# Side-chain swaps in a minibinder against a phage protein

The target was a phage protein, or possibly one domain of it, and the binder was a 90-residue minibinder.

Target sequence: MKVEDIKETRDGRRVRIICVDAKVANNSYNIVGLIKGKDGNDFIEWWDEKNVVDGYILANSNPSDRDIKL

Starting binder: GRFTEPPIRSGPILVLFAVDEDGKPFAAFQIDASGVTEAQIPKLATEATAIAEAVVKRLANEEDPDRSFREEIEVDGKTYVVNVRPRKPR

Backbone model:
């Protein structure tokens, strides 16, 4: 995964990756991206690229619509 | 929420994270940072953290996981529009 990659969320929304080497305090989040919202406006989201379950990078502890499809 | 860790810059976009006392992010800020100096970044981070704390308290029962908010912060007489992304992990 690299900056400016276009990915897709579990629910089919576009994700533009803007950072792959984030350092967020005592957390392992390293991926930051912009999800194109249903209203057409982008919103920021972040992921730990190692938090992979069943072919998705999870945004949080549990599967969600914002998970990145691998 | 106490402070933002090192800011992330991607082209004209500046991203600041607000973290809690355990170092877990509870909000992120997307700022159009064209023309922002390195000296201004700590001031932006201070204002962003205050906004994050106020927003999270206001939204304790909010259920929309996609929510973000447009806010304004003022640093050195200049107004910056910020997109605030609160997130409470479950």
């Amino acid at each position: 995964m690299k900056v400016e990659d276009i990915k897709e969320t579990r629910d089919g929304r576009r994700v533009r990756i803007i950072c792959v080497d984030a350092k967020v305090a005592n957390n392992s989040y390293n991926i930051v991206g912009l999800i194109k919202g249903k209203d057409g406006n982008d919103f920021i989201e972040w992921w730990d690229e190692k938090n992979v379950v069943d072919g998705y990078i999870l945004a949080n502890s549990n599967p969600s619509d914002r998970d990145i499809k691998l | 929420g106490r402070f933002t860790e090192p800011p992330i810059r991607s082209g004209p976009i500046l991203v600041l994270f607000a973290v809690d006392e355990d170092g877990k992010p509870f909000a992120a800020f997307q700022i159009d940072a064209s023309g922002v100096t390195e000296a201004q970044i700590p001031k932006l981070a201070t204002e962003a953290t205050a906004i994050a704390e106020a927003v999270v308290k206001r939204l304790a029962n909010e259920e929309d996981p996609d929510r973000s908010f447009r806010e304004e912060i003022e640093v050195d007489g200049k107004t910056y529009v910020v997109n605030v992304r609160p997130r409470k992990p479950r």

The site lay across the target's strands and neighboring loops. It combined hydrophobic residues, including Ile18, Val24, Val32, Leu34, Phe43, Ile44 and Trp46, with polar and charged ones such as Arg13, Glu45, Asn60 and Arg66. All structures and binding effects described here were computed, and none was measured. Each variant was made from, and compared with, the best design so far, called the reference.

## 1. Position 30 to leucine

Binder Gln30, on strand 3, only grazed target Leu34 and Ile44. Leucine in its place was evaluated for its effect on binding, and the prediction was about neutral, so the reference stood. The leucine settled against target Leu34, but this hydrophobic contact apparently added little.

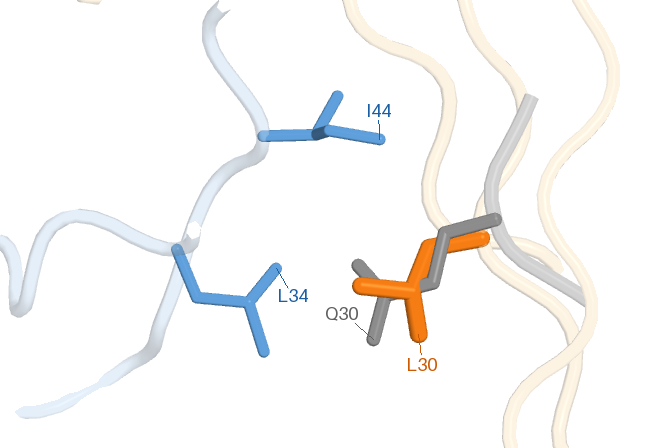
Leucine (orange) in place of binder Gln30 (gray), with target Leu34 and Ile44 (blue). These views use one predicted model apiece and draw its polar contacts as dashes; the discussion ignores those that don't recur across predictions.

## 2. Position 35 to lysine

Binder Gly35 sat in a loop with no lasting target contact. Lysine in its place yielded a binder predicted to grip more firmly, which became the reference. The lysine made no stable contact either. Elsewhere, binder Ile13 met target Ile18, and binder Gln30 took over from Val15 against target Ile44, so the benefit may have been indirect.

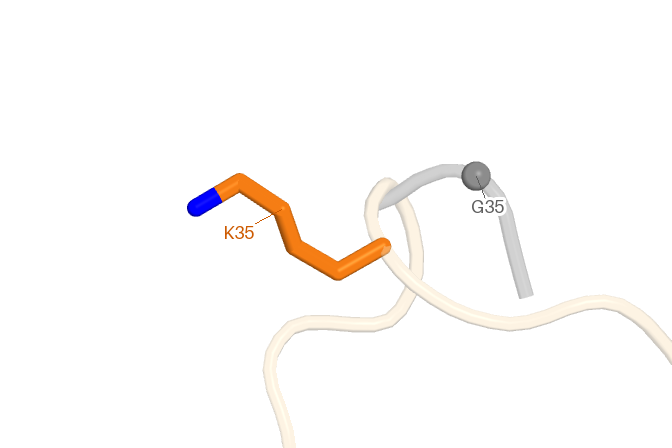
Lysine in place of binder Gly35, with the old binder laid onto the new pose.

## 3. Position 15 to tryptophan

The binder was altered by tryptophan in place of Val15, a strand 2 residue that brushed target Ile18 and Ile44. Its predicted grip was greatly loosened, and the swap was dropped. The complex could not be modelled reliably, so the cause remained uncertain, though the large indole may have lacked room.

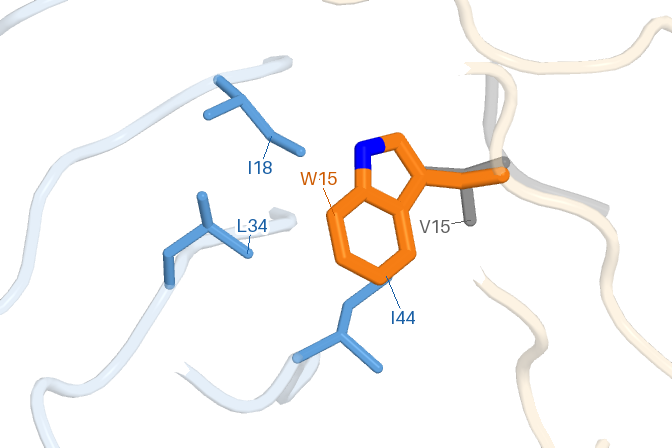
Tryptophan in place of binder Val15, with target Ile18, Leu34 and Ile44.

## 4. Position 17 to isoleucine

Binder Phe17, on strand 2, rested against target Val24, Val32 and Trp46. Per the model, isoleucine in its place probably lowered affinity sharply, so phenylalanine stayed. Isoleucine missed target Val32, and other contacts with target Ile18 and Trp46 slipped. The shorter, branched side chain seemed unable to fill the ring's space.

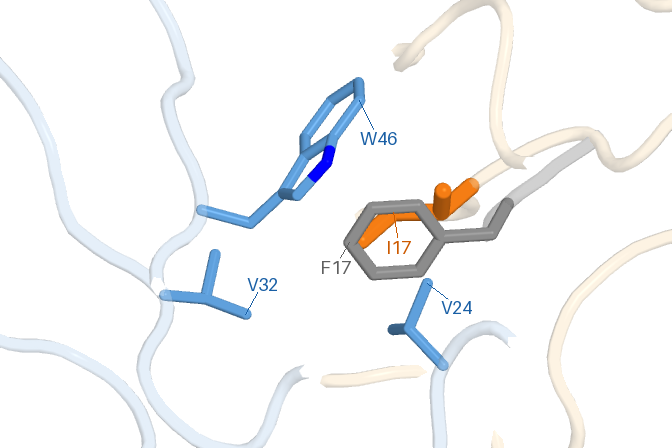
Isoleucine in place of binder Phe17, with target Val24, Val32 and Trp46.

## 5. Position 10 to alanine

Binder Ser10, on strand 1, lay against target Ile18 and hydrogen-bonded to its backbone. With alanine in its place, engagement was predicted to be enhanced, and the swap was carried forward. Alanine kept the packing without the hydrogen bond. That bond perhaps had not repaid the cost of stripping water from the hydroxyl.

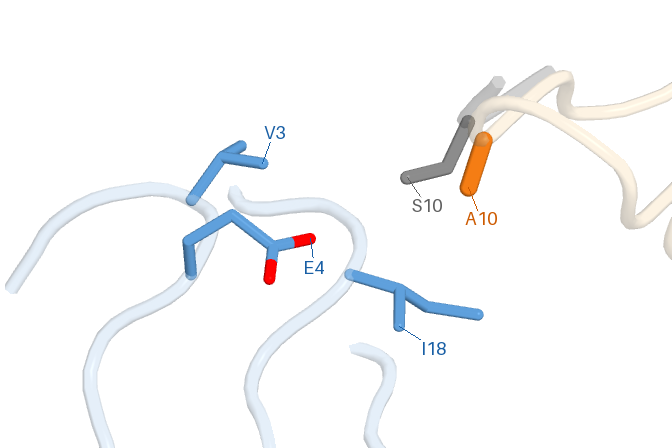
Alanine in place of binder Ser10, with target Val3, Glu4 and Ile18.

## 6. Position 5 to glutamine

Binder Glu5, in a loop, had no regular partner on the target. Glutamine in its place was evaluated, and the computed call was strongly unfavorable, so glutamate remained. Glutamine touched target Val24 and Ala25 and hydrogen-bonded to the latter's backbone, while binder Thr4 left target Val24. These contacts did not explain so large a setback; the lost charge may have mattered.

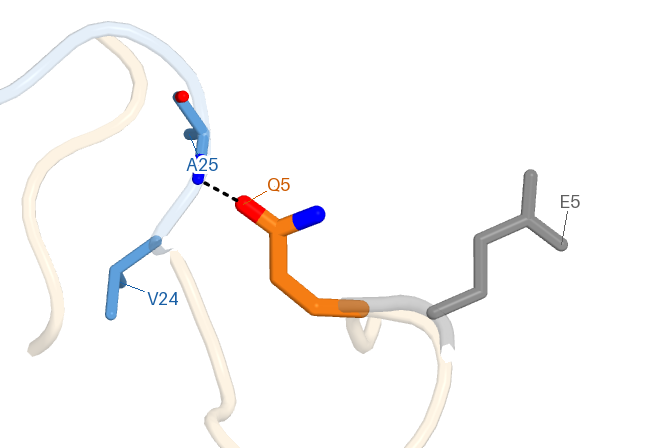
Glutamine in place of binder Glu5, with target Val24 and Ala25.

## 7. Position 88 to histidine

Binder Lys88, in a loop, scarcely reached target Asn60. Histidine in its place yielded a binder expected to grip less firmly, and it was set aside. The binder's backbone gained hydrogen bonds to target Asn60 and Arg66, but binder Arg87 lost its bond to the backbone of target Trp46, possibly a poor trade.

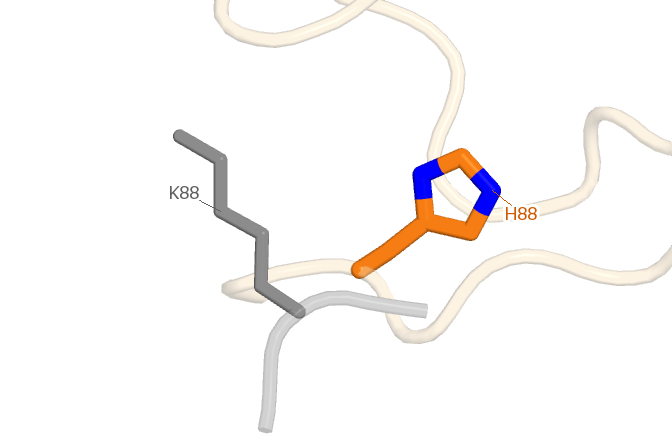
Histidine in place of binder Lys88.

## 8. Position 67 to glycine

The binder was altered by glycine in place of Arg67, a loop residue without persistent target contact. Its modelled grip was tightened, and this variant became the reference. Glycine only skimmed target Phe43, and binder Arg85 lost a hydrogen bond to the backbone of target Ile44. The contacts offered no explanation, though a freer loop or less positive charge might have helped.

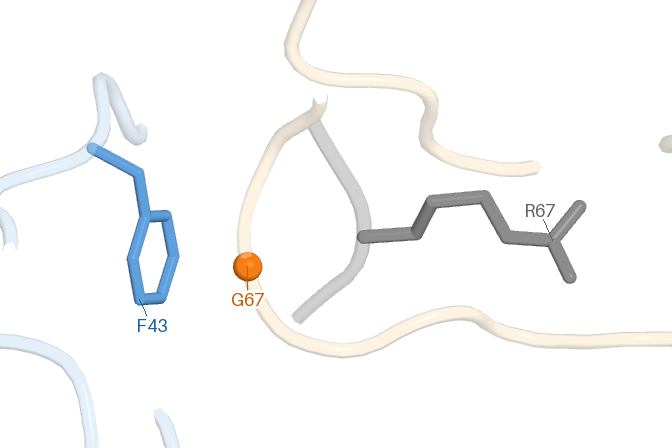
Glycine in place of binder Arg67, with target Phe43.

## 9. Position 66 to isoleucine

Binder Asp66, in the same loop, formed salt bridges with target Arg13 and Arg66. Per the model, isoleucine in its place probably lowered affinity, so aspartate was retained. Isoleucine found no stable partner, and binder Asp64 also lost its bridge to target Arg66. This basic patch appeared to favor acidic side chains.

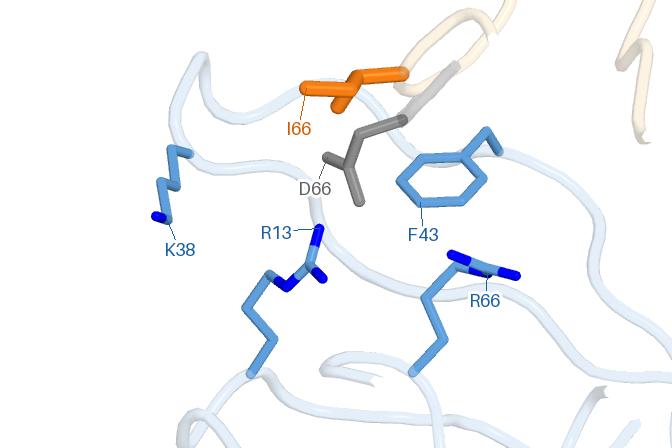
Isoleucine in place of binder Asp66, with target Arg13, Lys38, Phe43 and Arg66.

## 10. Position 85 to tyrosine

Binder Arg85, on strand 5, lay along target Phe43, Ile44 and Trp46 and formed a salt bridge with target Glu45, despite the like charge of target Arg66 nearby. With tyrosine in its place, engagement was predicted to be severely impaired, and the reference stood. Tyrosine kept target Phe43 and Ile44 but lost Trp46 and the bridge, and several contacts elsewhere lapsed. A neutral ring apparently could not replace arginine's reach and charge.

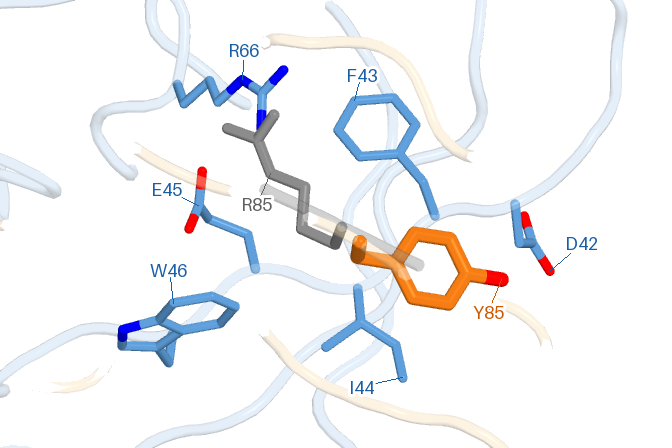
Tyrosine in place of binder Arg85, with target Phe43, Ile44, Glu45 and Trp46.

## 11. Position 67 to tryptophan

Binder Gly67 made only glancing contact with target Phe43. Tryptophan in its place was evaluated, and the prediction was unfavorable, so glycine stayed. Tryptophan gained no lasting contact. Binder Asp64 hydrogen-bonded to target Asn60, but binder Asp66 came near the like charges of target Asp11 and Asp65. Both bulky residues thus trailed glycine, suggesting that this loop favored smallness or flexibility.

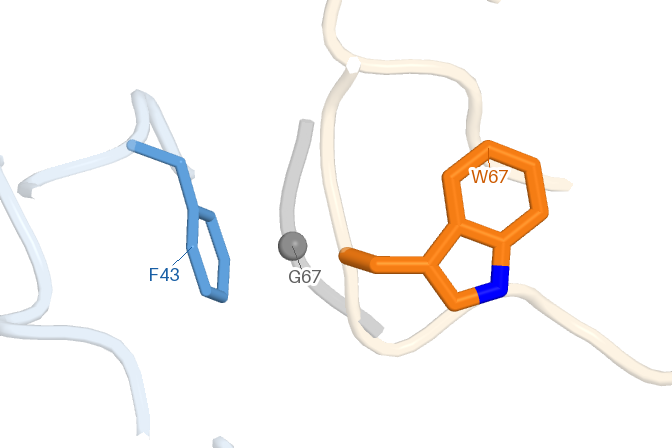
Tryptophan in place of binder Gly67, with target Phe43.

## 12. Position 28 to phenylalanine

Binder Ala28, on strand 3, nestled against target Ile44 and Trp46. Phenylalanine in its place yielded a binder predicted to grip far less firmly, and it was discarded. No trustworthy bound arrangement emerged, so crowding of a snug space by the ring was only a plausible guess.

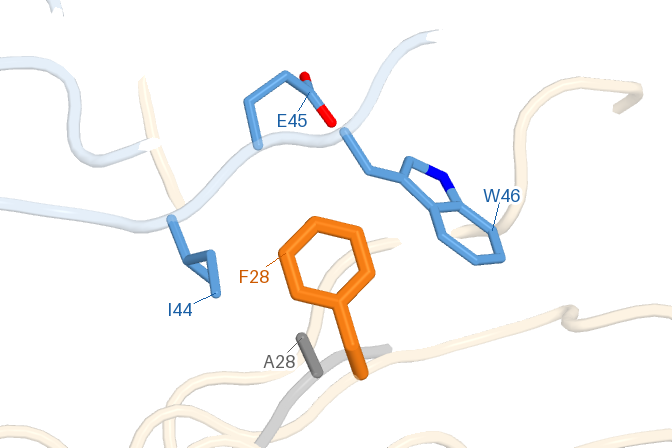
Phenylalanine in place of binder Ala28, with target Ile44, Glu45 and Trp46.

## 13. Position 90 to lysine

The binder was altered by lysine in place of Arg90, its terminal residue, which leaned on target Asn60 and Ser61. Its predicted grip stayed much as it was, and the reference was unchanged. Lysine touched only target Asn60, suggesting that the other contact counted for little.

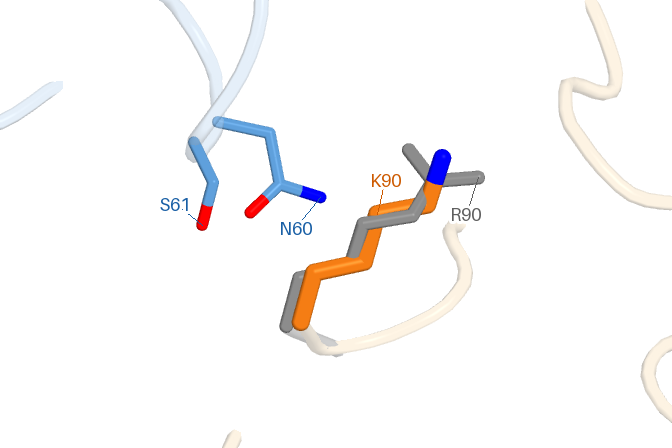
Lysine in place of binder Arg90, with target Asn60 and Ser61.

## 14. Position 90 to glutamine

Binder Arg90 still lay against target Asn60 and Ser61. Per the model, glutamine in its place probably left affinity about the same, and it was not adopted. Glutamine touched target Asn60 and hydrogen-bonded to target Ser61, while binder Lys88 lost its backbone bond to target Asn60. Positive charge seemed dispensable here.

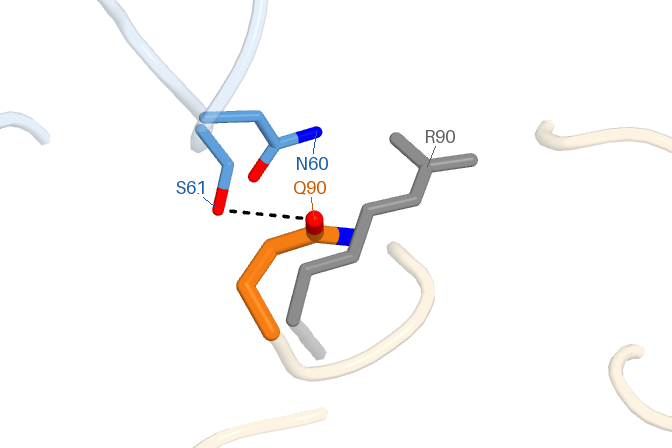
Glutamine in place of binder Arg90, with target Asn60 and Ser61.

## 15. Position 87 to glycine

Binder Arg87, in a loop, packed against target Trp46, paired with target Glu45, and hydrogen-bonded to target Tyr29 and the backbones of target Trp46 and Ala59. With glycine in its place, engagement was expected to be greatly impaired, so arginine remained. Only a faint touch on target Trp46 survived, and binder Ile13, Ala28 and Lys88 also lost contacts. The arginine likely anchored the wider interface.

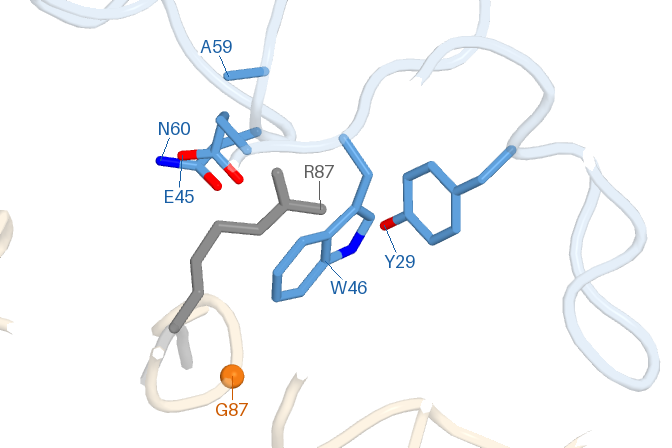
Glycine in place of binder Arg87, with target Tyr29, Glu45, Trp46, Ala59 and Asn60.

## 16. Position 85 to glutamate

Binder Arg85 spanned target Phe43, Ile44 and Trp46 and paired with target Glu45. Glutamate in its place was evaluated, and the computed call was strongly unfavorable, leaving the reference unchanged. Like tyrosine, glutamate kept only target Phe43 and Ile44, and binder Ile8 and Ile13 lost packing as well. Arginine's salt bridge and reach seemingly outweighed any repulsion from target Arg66.

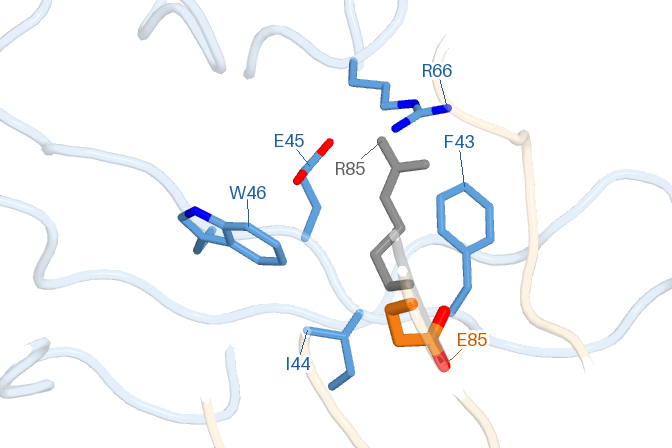
Glutamate in place of binder Arg85, with target Phe43, Ile44, Glu45, Trp46 and Arg66.

## 17. Position 17 to leucine

Binder Phe17 contacted target Val24, Val32 and Trp46. Leucine in its place yielded a binder modelled to grip far less firmly, and it was not kept. Leucine reached only target Trp46. Binder Ile8 picked up target Val32, but other packing fell away. As with isoleucine, hydrophobicity without the ring's size and shape seemed insufficient.

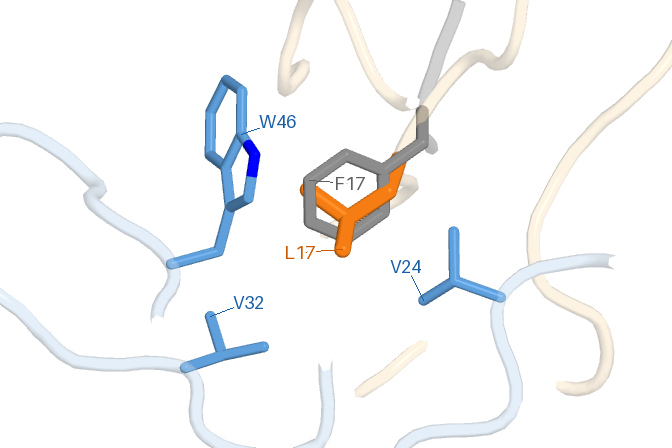
Leucine in place of binder Phe17, with target Val24, Val32 and Trp46.

## The resulting design and the target's preferences

The best design carried lysine in place of Gly35, alanine in place of Ser10 and glycine in place of Arg67. It was predicted to bind far better than the start, with a confidently modelled interface.

Final binder: GRFTEPPIRAGPILVLFAVDEDGKPFAAFQIDASKVTEAQIPKLATEATAIAEAVVKRLANEEDPDGSFREEIEVDGKTYVVNVRPRKPR

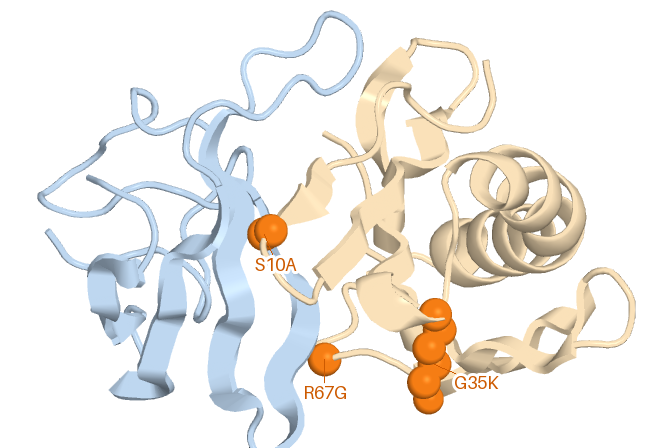
The final complex, with the target pale blue, the binder pale orange and the changed side chains as orange spheres.

The predictions favored an interface carried by an aromatic ring at binder position 17, against target Val24, Val32 and Trp46, and by arginines at binder positions 85 and 87, each engaging target Glu45 and Trp46. They also favored an acid at binder position 66, facing target Arg13 and Arg66.

Elsewhere on the binder, they preferred small side chains at positions 10, 15, 28 and 67 and, for unclear reasons, glutamate at 5 and lysine at 35. Positions 30 and 90 tolerated the swaps tried. The predictions argued against large aromatics at 15, 28 or 67, aliphatic replacements at 17, histidine at 88, and giving up the charges at 5, 66, 85 or 87.